The target is a methylated-DNA-[protein]-cysteine S-methyltransferase DNA binding domain-containing protein from the Terrabacteria group.

Target sequence: MNGTFHSVYEIVARIPEGKVATYGQIAQMLGKPRGARLVGWAMRAAPEHLDLPCHRVINRLGEMAPDYVFGGAHIQRALLEGEGVTFDRHGRVNMERHRWIG

Starting nanobody binder, numbered sequentially along its chain: QVQLVESGGGLVQAGDSLRVSCAGSGFTDNVPVVGWFRQAPGKEREFVASIRRDGDTGYADSVRGRFTISRDNAESMMYLQMNSLKPEDTAVYYCAAIQRFRDSSGQRRVRRYWGQGTQVTVSS

Structure prediction before any mutation:
Amino acid sequence: MNGTFHSVYEIVARIPEGKVATYGQIAQMLGKPRGARLVGWAMRAAPEHLDLPCHRVINRLGEMAPDYVFGGAHIQRALLEGEGVTFDRHGRVNMERHRWIG
Amino acid sequence: QVQLVESGGGLVQAGDSLRVSCAGSGFTDNVPVVGWFRQAPGKEREFVASIRRDGDTGYADSVRGRFTISRDNAESMMYLQMNSLKPEDTAVYYCAAIQRFRDSSGQRRVRRYWGQGTQVTVSS
Repeated sequence: MNGTFHSVYEIVARIPEGKVATYGQIAQMLGKPRGARLVGWAMRAAPEHLDLPCHRVINRLGEMAPDYVFGGAHIQRALLEGEGVTFDRHGRVNMERHRWIG
Repeated sequence: QVQLVESGGGLVQAGDSLRVSCAGSGFTDNVPVVGWFRQAPGKEREFVASIRRDGDTGYADSVRGRFTISRDNAESMMYLQMNSLKPEDTAVYYCAAIQRFRDSSGQRRVRRYWGQGTQVTVSS
């Protein structure tokens, strides 16, 4: 696992309960503002033993990860709702309320 | 620690029904979601169905209307009723559970547990 992936995991580990962060936001925090794809690769490779709150990472539209990631969109939404995260009528996270300011 | 054991897999004909079961070591308040995934030879593991502790369900489009997930929290059991089976449903079916816990810093985290899998084979 390379040092950039480790840096992604350190940021993800800090996302608070009830908050979310976007792939692009994490990339920007790494100093790699065009690195959202790299963050996505890091998340797919996340070691299970780190027990990271990966369910708190979403796209910039507030949409859930694809079904083959993090146990799928249904699982991710259930985890976020259990933390008090709210969703709009289109099934997107209420970003104004829940986006992590970092 | 959550432990999961699947059973009920087998060889069936297309159009048949089959029920697979997952016995857990405890579906406590800290296991908000359980579900089924499957993996066919040479393919990625894919989501099949999930069920929350409150009974809310989710299904992959490929199985919606044919498969029904249920859970018995008192017995720590989860079931997948598979109707109208197709050869494309052939896979190893894995039970999965998501446990919530707080780490030493007080942050809520999740841990995923997997069973060993049960083979379902649907012949044409």

Every structure and binding effect described here is a computed prediction, not a measurement.

## Step 1: Positions 58, 102 and 111

Problem: How do the binder swaps p.Gly58Ala, p.Arg102Lys and p.Arg111Gln together change affinity for the target?

Solution: They are predicted to lower it greatly, so the starting design stays. In CDR3, Arg102 and Arg111 form salt bridges with the target's Glu17 and Asp51, while Gly58 in CDR2 grazes its His74. The variant cannot be placed reliably. Neutral glutamine cannot keep a salt bridge, a plausible cost, though any of the swaps may contribute.

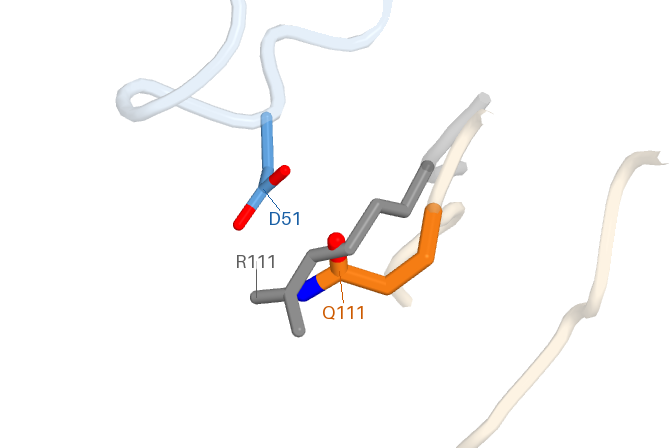
The p.Arg111Gln variant is laid onto the earlier pose near target Asp51, with the old side chain gray, the new one orange and the target blue. Here and below, any dashes link polar atoms that lie close in one sampled model; the discussion ignores those that don't recur across predictions.

## Step 2: Position 50

Problem: A colleague thinks p.Ser50Gly makes the binder bind more poorly than the best design so far. Is that true?

Solution: Yes, predicted binding is weaker, and the swap is dropped. Ser50 in CDR2 rests against the target's Ile75, whereas the glycine variant has no dependable pose. Removing the side chain may leave a gap and loosen the backbone.

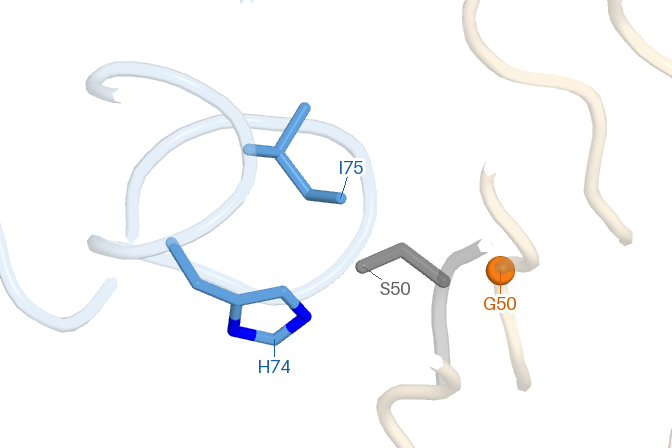
The p.Ser50Gly swap is shown with target His74 and Ile75.

## Step 3: Positions 101 and 112

Problem: How would binding shift if the binder took on p.Phe101Leu and p.Arg112Gln?

Solution: It is predicted to weaken sharply, so neither is kept. In CDR3, Phe101 lies against the target's Asp51 and Arg112 against its Phe70. The variant's placement is uncertain. Both swaps shrink a contacting side chain and one removes a charge, but their effects cannot be separated.

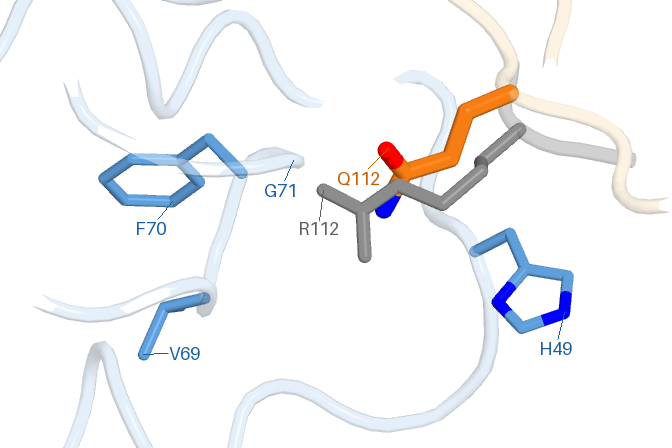
The p.Arg112Gln swap is shown with target His49, Val69, Phe70 and Gly71.

## Step 4: Positions 52 and 110

Problem: Is the variant with p.Arg52His and p.Val110Lys a gain, a loss or neutral for binding?

Solution: It is a large predicted loss and is set aside. Arg52 in CDR2 touches the target's Ala78 and forms a salt bridge with its Glu81. Val110 in CDR3 nestles against the target's His55 and Leu79. No trustworthy pose emerges. Lysine may be too long and charged for the valine's site, though histidine could also be responsible.

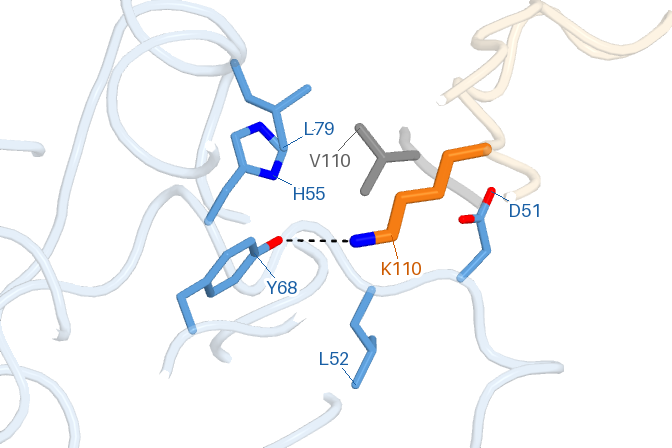
The p.Val110Lys swap is shown with target Asp51, Leu52, His55, Tyr68 and Leu79.

## Step 5: Positions 59, 108 and 109

Problem: Do p.Tyr59Asn, p.Arg108Lys and p.Arg109Tyr together raise, lower or preserve binding?

Solution: They lower predicted binding and are discarded. Tyr59 in CDR2 has no stable contact. In CDR3, Arg108 pairs with the target's Glu17 and makes a backbone hydrogen bond to its Arg56, while Arg109 hydrogen-bonds to the backbone of target Asp51. The new pose is unreliable. Tyrosine may be unable to reproduce that last bond, but no swap is tested alone.

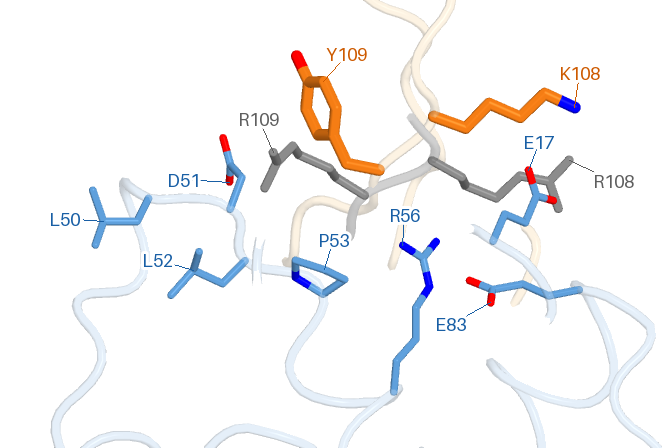
The p.Arg109Tyr and p.Arg108Lys swaps are shown with target residues including Glu17, Asp51 and Arg56.

## Step 6: Positions 34 and 108

Problem: Suppose p.Val34Thr and p.Arg108Leu are present. Does the binder become poorer?

Solution: No, it is predicted to bind better, and this becomes the best design so far. Position 34 in CDR1 has no lasting contact before or after. Leu108 still leans on the target's Glu17, without arginine's salt bridge or the backbone bond to target Arg56. The binder's Arg112 and Trp114 gain contact with target Glu48 and Phe70 respectively, while its Val33 leaves target Ile75. Position 108 appears not to need a charge, though either swap could supply the gain.

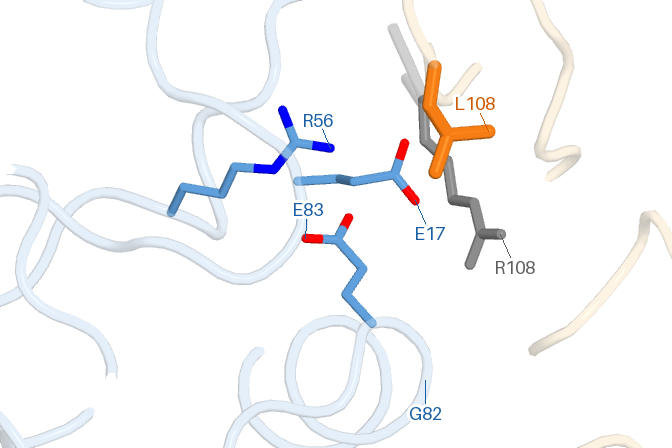
The p.Arg108Leu swap is shown with target Glu17, Arg56, Gly82 and Glu83.

## Step 7: Positions 52 and 58

Problem: How do p.Arg52Tyr and p.Gly58Asp change affinity?

Solution: They are expected to lower it greatly, and both are dropped. Arg52 still contacts the target's Ala78 and Glu81, and Gly58 skims its His74. The variant finds no convincing pose. A rigid ring at 52 or an added side chain at 58 might crowd this target helix.

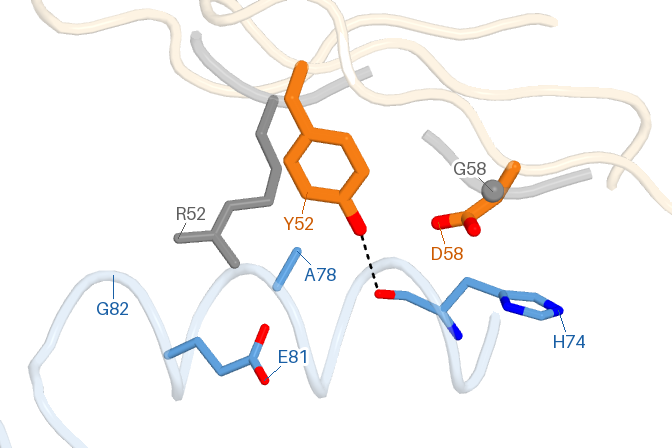
The p.Arg52Tyr and p.Gly58Asp swaps are shown with target His74, Ala78, Glu81 and Gly82.

## Step 8: Position 52

Problem: Is my colleague right that p.Arg52Leu binds more poorly than the best design so far?

Solution: No, it is predicted to bind far more strongly and is carried forward. Leucine gives up the salt bridge with the target's Glu81 but keeps contact with its Ala78. The binder's Val33 now meets target Phe70 and Ile75, and its Phe47 moves from target His74 to Phe70, which binder Trp114 leaves. A compact, nonpolar side chain probably lets this face settle onto the hydrophobic patch, outweighing the lost charge pair.

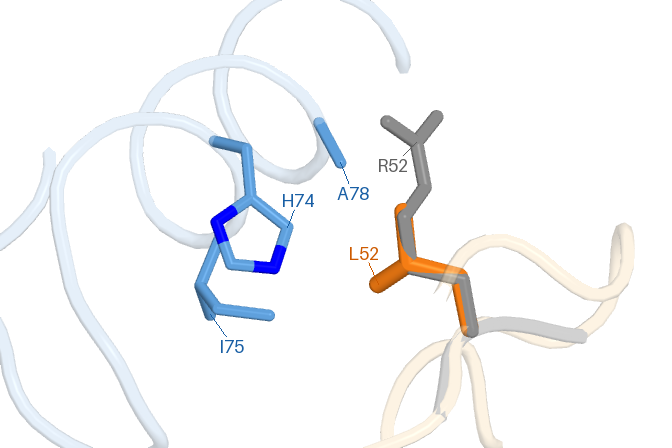
The p.Arg52Leu swap is shown with target His74, Ile75 and Ala78, with the old binder laid onto the new pose.

## Step 9: Positions 32 and 96

Problem: How would binding shift with p.Pro32Asp and p.Ala96Gln?

Solution: It is predicted to weaken, so neither stays. Pro32 in CDR1 brushes the target's Leu79, and Ala96 at the base of CDR3 touches its Phe70. Neither replacement holds a contact. The binder's Val33, Phe37 and Phe47 also lose target Phe70, and gains such as a salt bridge from binder Glu44 to target Arg44 do not compensate. The larger, polar glutamine may disrupt the pocket around that ring, although aspartate could contribute.

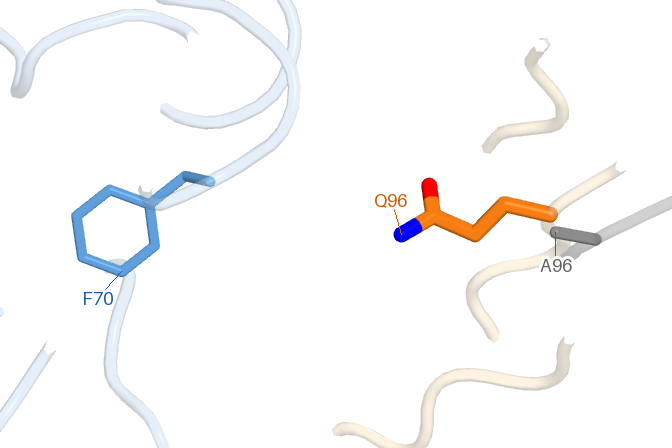
The p.Ala96Gln swap is shown with target Phe70.

## Step 10: Position 56

Problem: Is p.Asp56Ser a gain, a loss or neutral?

Solution: It is neutral in the prediction, and the best design so far is unchanged. Neither aspartate nor serine at this CDR2 position holds a steady contact with the target, which may explain why the charge matters little.

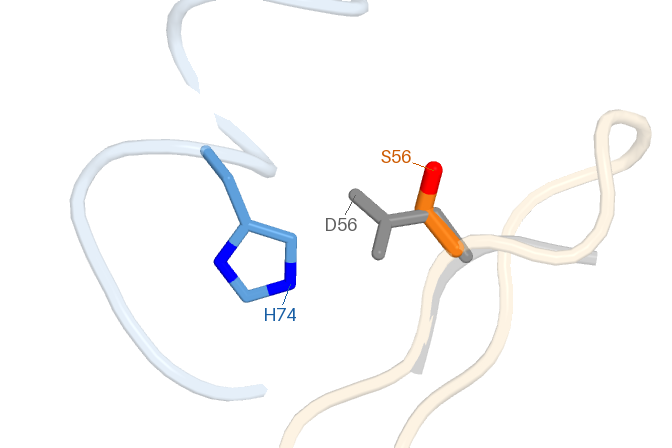
The p.Asp56Ser swap is shown with target His74.

## Step 11: Positions 50 and 101

Problem: Do p.Ser50Lys and p.Phe101Tyr raise, lower or preserve binding?

Solution: They lower predicted binding steeply and are rejected. Ser50 now hydrogen-bonds to the backbone of the target's Phe70, and Phe101 only grazes its Asp51. The variant cannot be positioned with confidence. A long, charged lysine seems ill suited to serine's close quarters, but tyrosine's part is unknown.

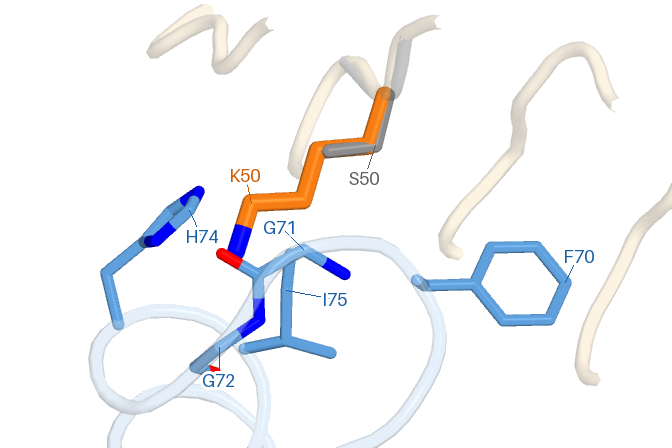
The p.Ser50Lys variant is laid onto the earlier pose beside target Phe70, Gly71, Gly72, His74 and Ile75.

## Step 12: Positions 34, 52 and 101

Problem: Suppose p.Thr34Leu, p.Leu52Met and p.Phe101His are present. Does the binder become poorer?

Solution: Yes, much poorer by prediction, and none is kept. Positions 34 and 101 lose their faint contacts with the target's Phe70 and Asp51 respectively. Met52 keeps target Ala78 and also reaches His74. Binder Ser50 and Arg109 gain contacts, but Arg112 loses its salt bridge with target Glu48. That loss may matter, though it cannot be traced to one swap.

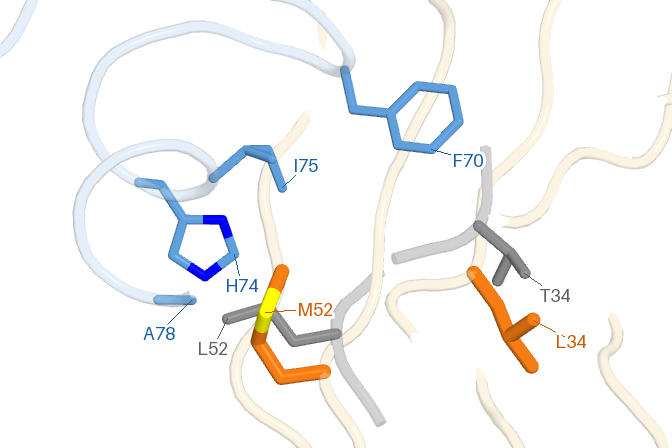
The p.Leu52Met and p.Thr34Leu swaps are shown with target Phe70, His74, Ile75 and Ala78.

## Step 13: Position 103

Problem: How does p.Asp103Asn change affinity?

Solution: It raises predicted affinity, giving a new best design so far. Neither residue at this CDR3 position makes a stable target contact. Nearby, however, Phe101 settles against the target's Asp51, and Arg109 hydrogen-bonds to the backbones of its Ala13 and Asp51. Removing a negative charge may help the loop arrange itself against an acidic surface.

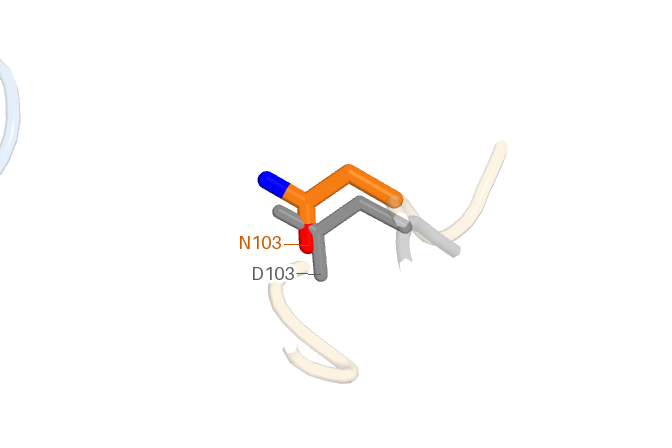
The p.Asp103Asn swap is shown with no target residue close enough to draw.

## Step 14: Position 32

Problem: My colleague expects p.Pro32Phe to bind more poorly than the best design so far. Do you agree?

Solution: Yes, modelled binding is weaker, so proline stays. Where proline skims the target's Leu79, phenylalanine presses on both Ala78 and Leu79, and binder Arg100 also reaches Leu79. Yet binder Ser50 and Arg112 lose contact with target Phe70, including serine's hydrogen bond. Replacing proline may reshape CDR1 and disturb the fit around Phe70, as may also happen with aspartate in step 9.

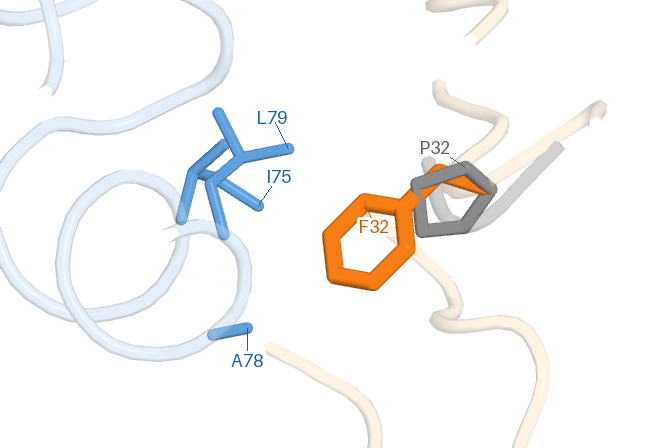
The p.Pro32Phe swap is shown with target Ile75, Ala78 and Leu79.

## Step 15: Positions 29, 56 and 99

Problem: How would binding shift with p.Asp29Ser, p.Asp56Ser and p.Gln99Ala?

Solution: It is predicted to strengthen, and all three are carried forward. Positions 29 in CDR1 and 99 in CDR3 have no persistent contact before or after, and position 56 loses a glancing one with the target's His74. The contacts do not explain the gain. Shedding negative charge might help, although p.Asp56Ser alone is neutral in step 10.

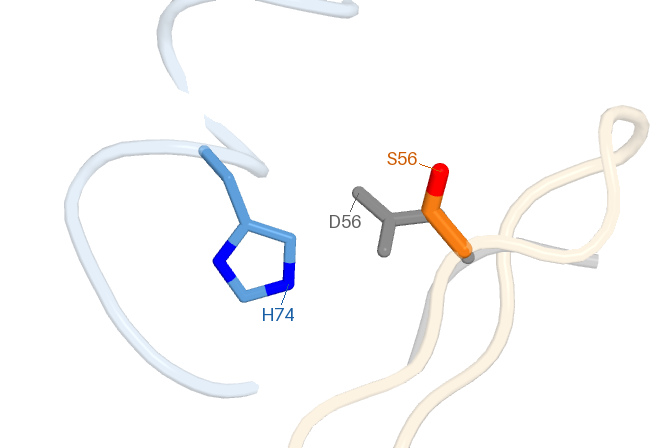
The p.Asp56Ser swap is shown with target His74.

## Step 16: Position 50

Problem: Is p.Ser50Ile a gain, a loss or neutral?

Solution: It is a large predicted loss, and serine stays. Isoleucine touches the target's Phe70 and Ile75, and binder Leu52 reaches target His74, but the hydrogen bond to the Phe70 backbone disappears. Together with the glycine and lysine variants, this suggests that the site needs a small side chain with a hydroxyl.

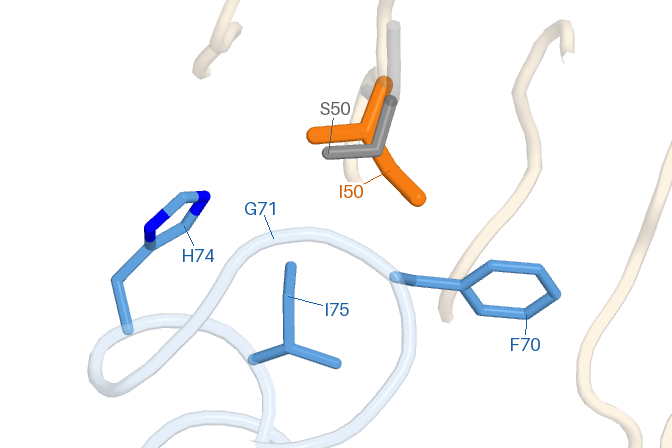
The p.Ser50Ile swap is shown with target Phe70, Gly71, His74 and Ile75.

## Step 17: Position 111

Problem: Does p.Arg111Lys raise, lower or preserve binding?

Solution: It roughly preserves predicted binding and is not adopted. Lysine keeps the salt bridge with the target's Asp51, although binder Leu52 slips off target Ile75. Positive charge seems to be what counts here, consistent with the glutamine variant in step 1.

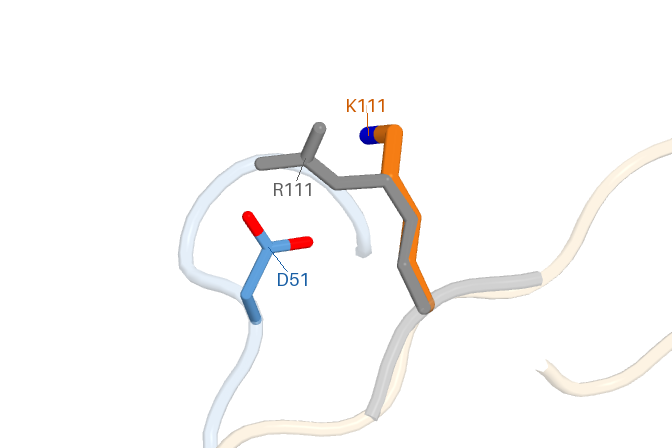
The p.Arg111Lys swap is shown with target Asp51.

## Step 18: Positions 102, 109 and 112

Problem: Suppose p.Arg102Ile, p.Arg109Phe and p.Arg112Phe are present. Does the binder become poorer?

Solution: Yes, it is predicted to be far poorer, and the swaps are dropped. Arg102 and Arg112 form salt bridges with the target's Glu17 and Glu48. Arg109 bonds to the backbones of target Ala13 and Asp51, despite lying near the like-charged target Arg56. The variant has no credible pose. Nonpolar side chains cannot make these interactions, a likely cause, though each swap's share is unknown.

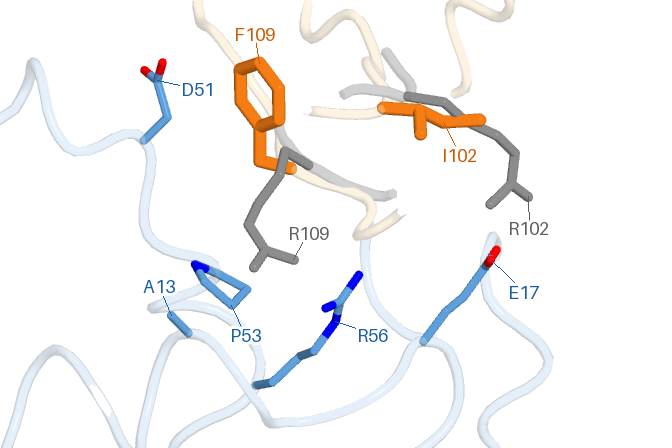
The p.Arg109Phe and p.Arg102Ile swaps are shown with target Ala13, Glu17, Asp51, Pro53 and Arg56.

## The resulting design

The best design overall comes from step 15 and carries p.Asp29Ser, p.Val34Thr, p.Arg52Leu, p.Asp56Ser, p.Gln99Ala, p.Asp103Asn and p.Arg108Leu. It is predicted to bind far better than the start, with a confidently modelled interface.

Final sequence: QVQLVESGGGLVQAGDSLRVSCAGSGFTSNVPVTGWFRQAPGKEREFVASILRDGSTGYADSVRGRFTISRDNAESMMYLQMNSLKPEDTAVYYCAAIARFRNSSGQLRVRRYWGQGTQVTVSS

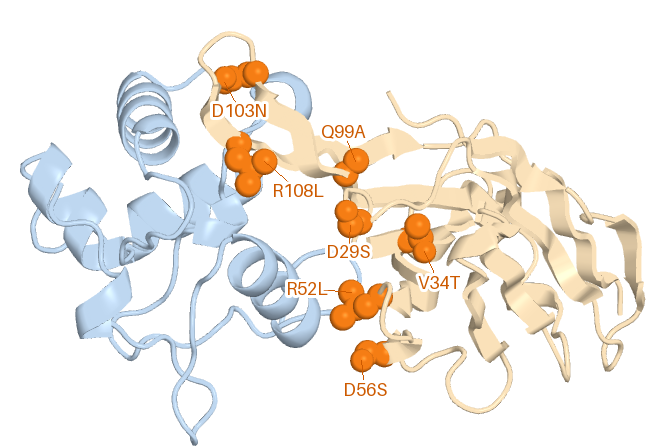
The final complex shows the target in pale blue and the binder in pale orange, with side chains that differ from the start as orange spheres.

## What this target wants

The predictions favor a close, mostly nonpolar fit around the target's Phe70, Ile75, Ala78 and Leu79, supplied by the binder's Val33, Phe37, Phe47, Leu52, Ala96 and Ile98. Leucine at 52 is the clearest single improvement. Position 50 favors serine, which hydrogen-bonds to the target's Phe70 backbone.

They also favor a positively charged CDR3. The binder's Arg102, Arg111 and Arg112 pair with target Glu17, Asp51 and Glu48 respectively, and lysine serves about as well at 111. Binder Arg109 bonds to the target's backbone, while Phe101 and Val110 rest against target Asp51 and His55. Position 108 accepts leucine, which in the final model touches target Glu17 and Glu83 and again makes the backbone bond to Arg56. Just outside the interface, binder position 103 favors asparagine over aspartate.

The predictions argue against glycine or bulk at 50 and against replacing Pro32. Less certainly, since these swaps come only in combination, they argue against enlarging Gly58 or Ala96, placing a ring at 52 or a charge at 110, altering Phe101, or stripping CDR3 of its charge pairs. Added contacts do not appear to pay when they cost the fit around the target's Phe70.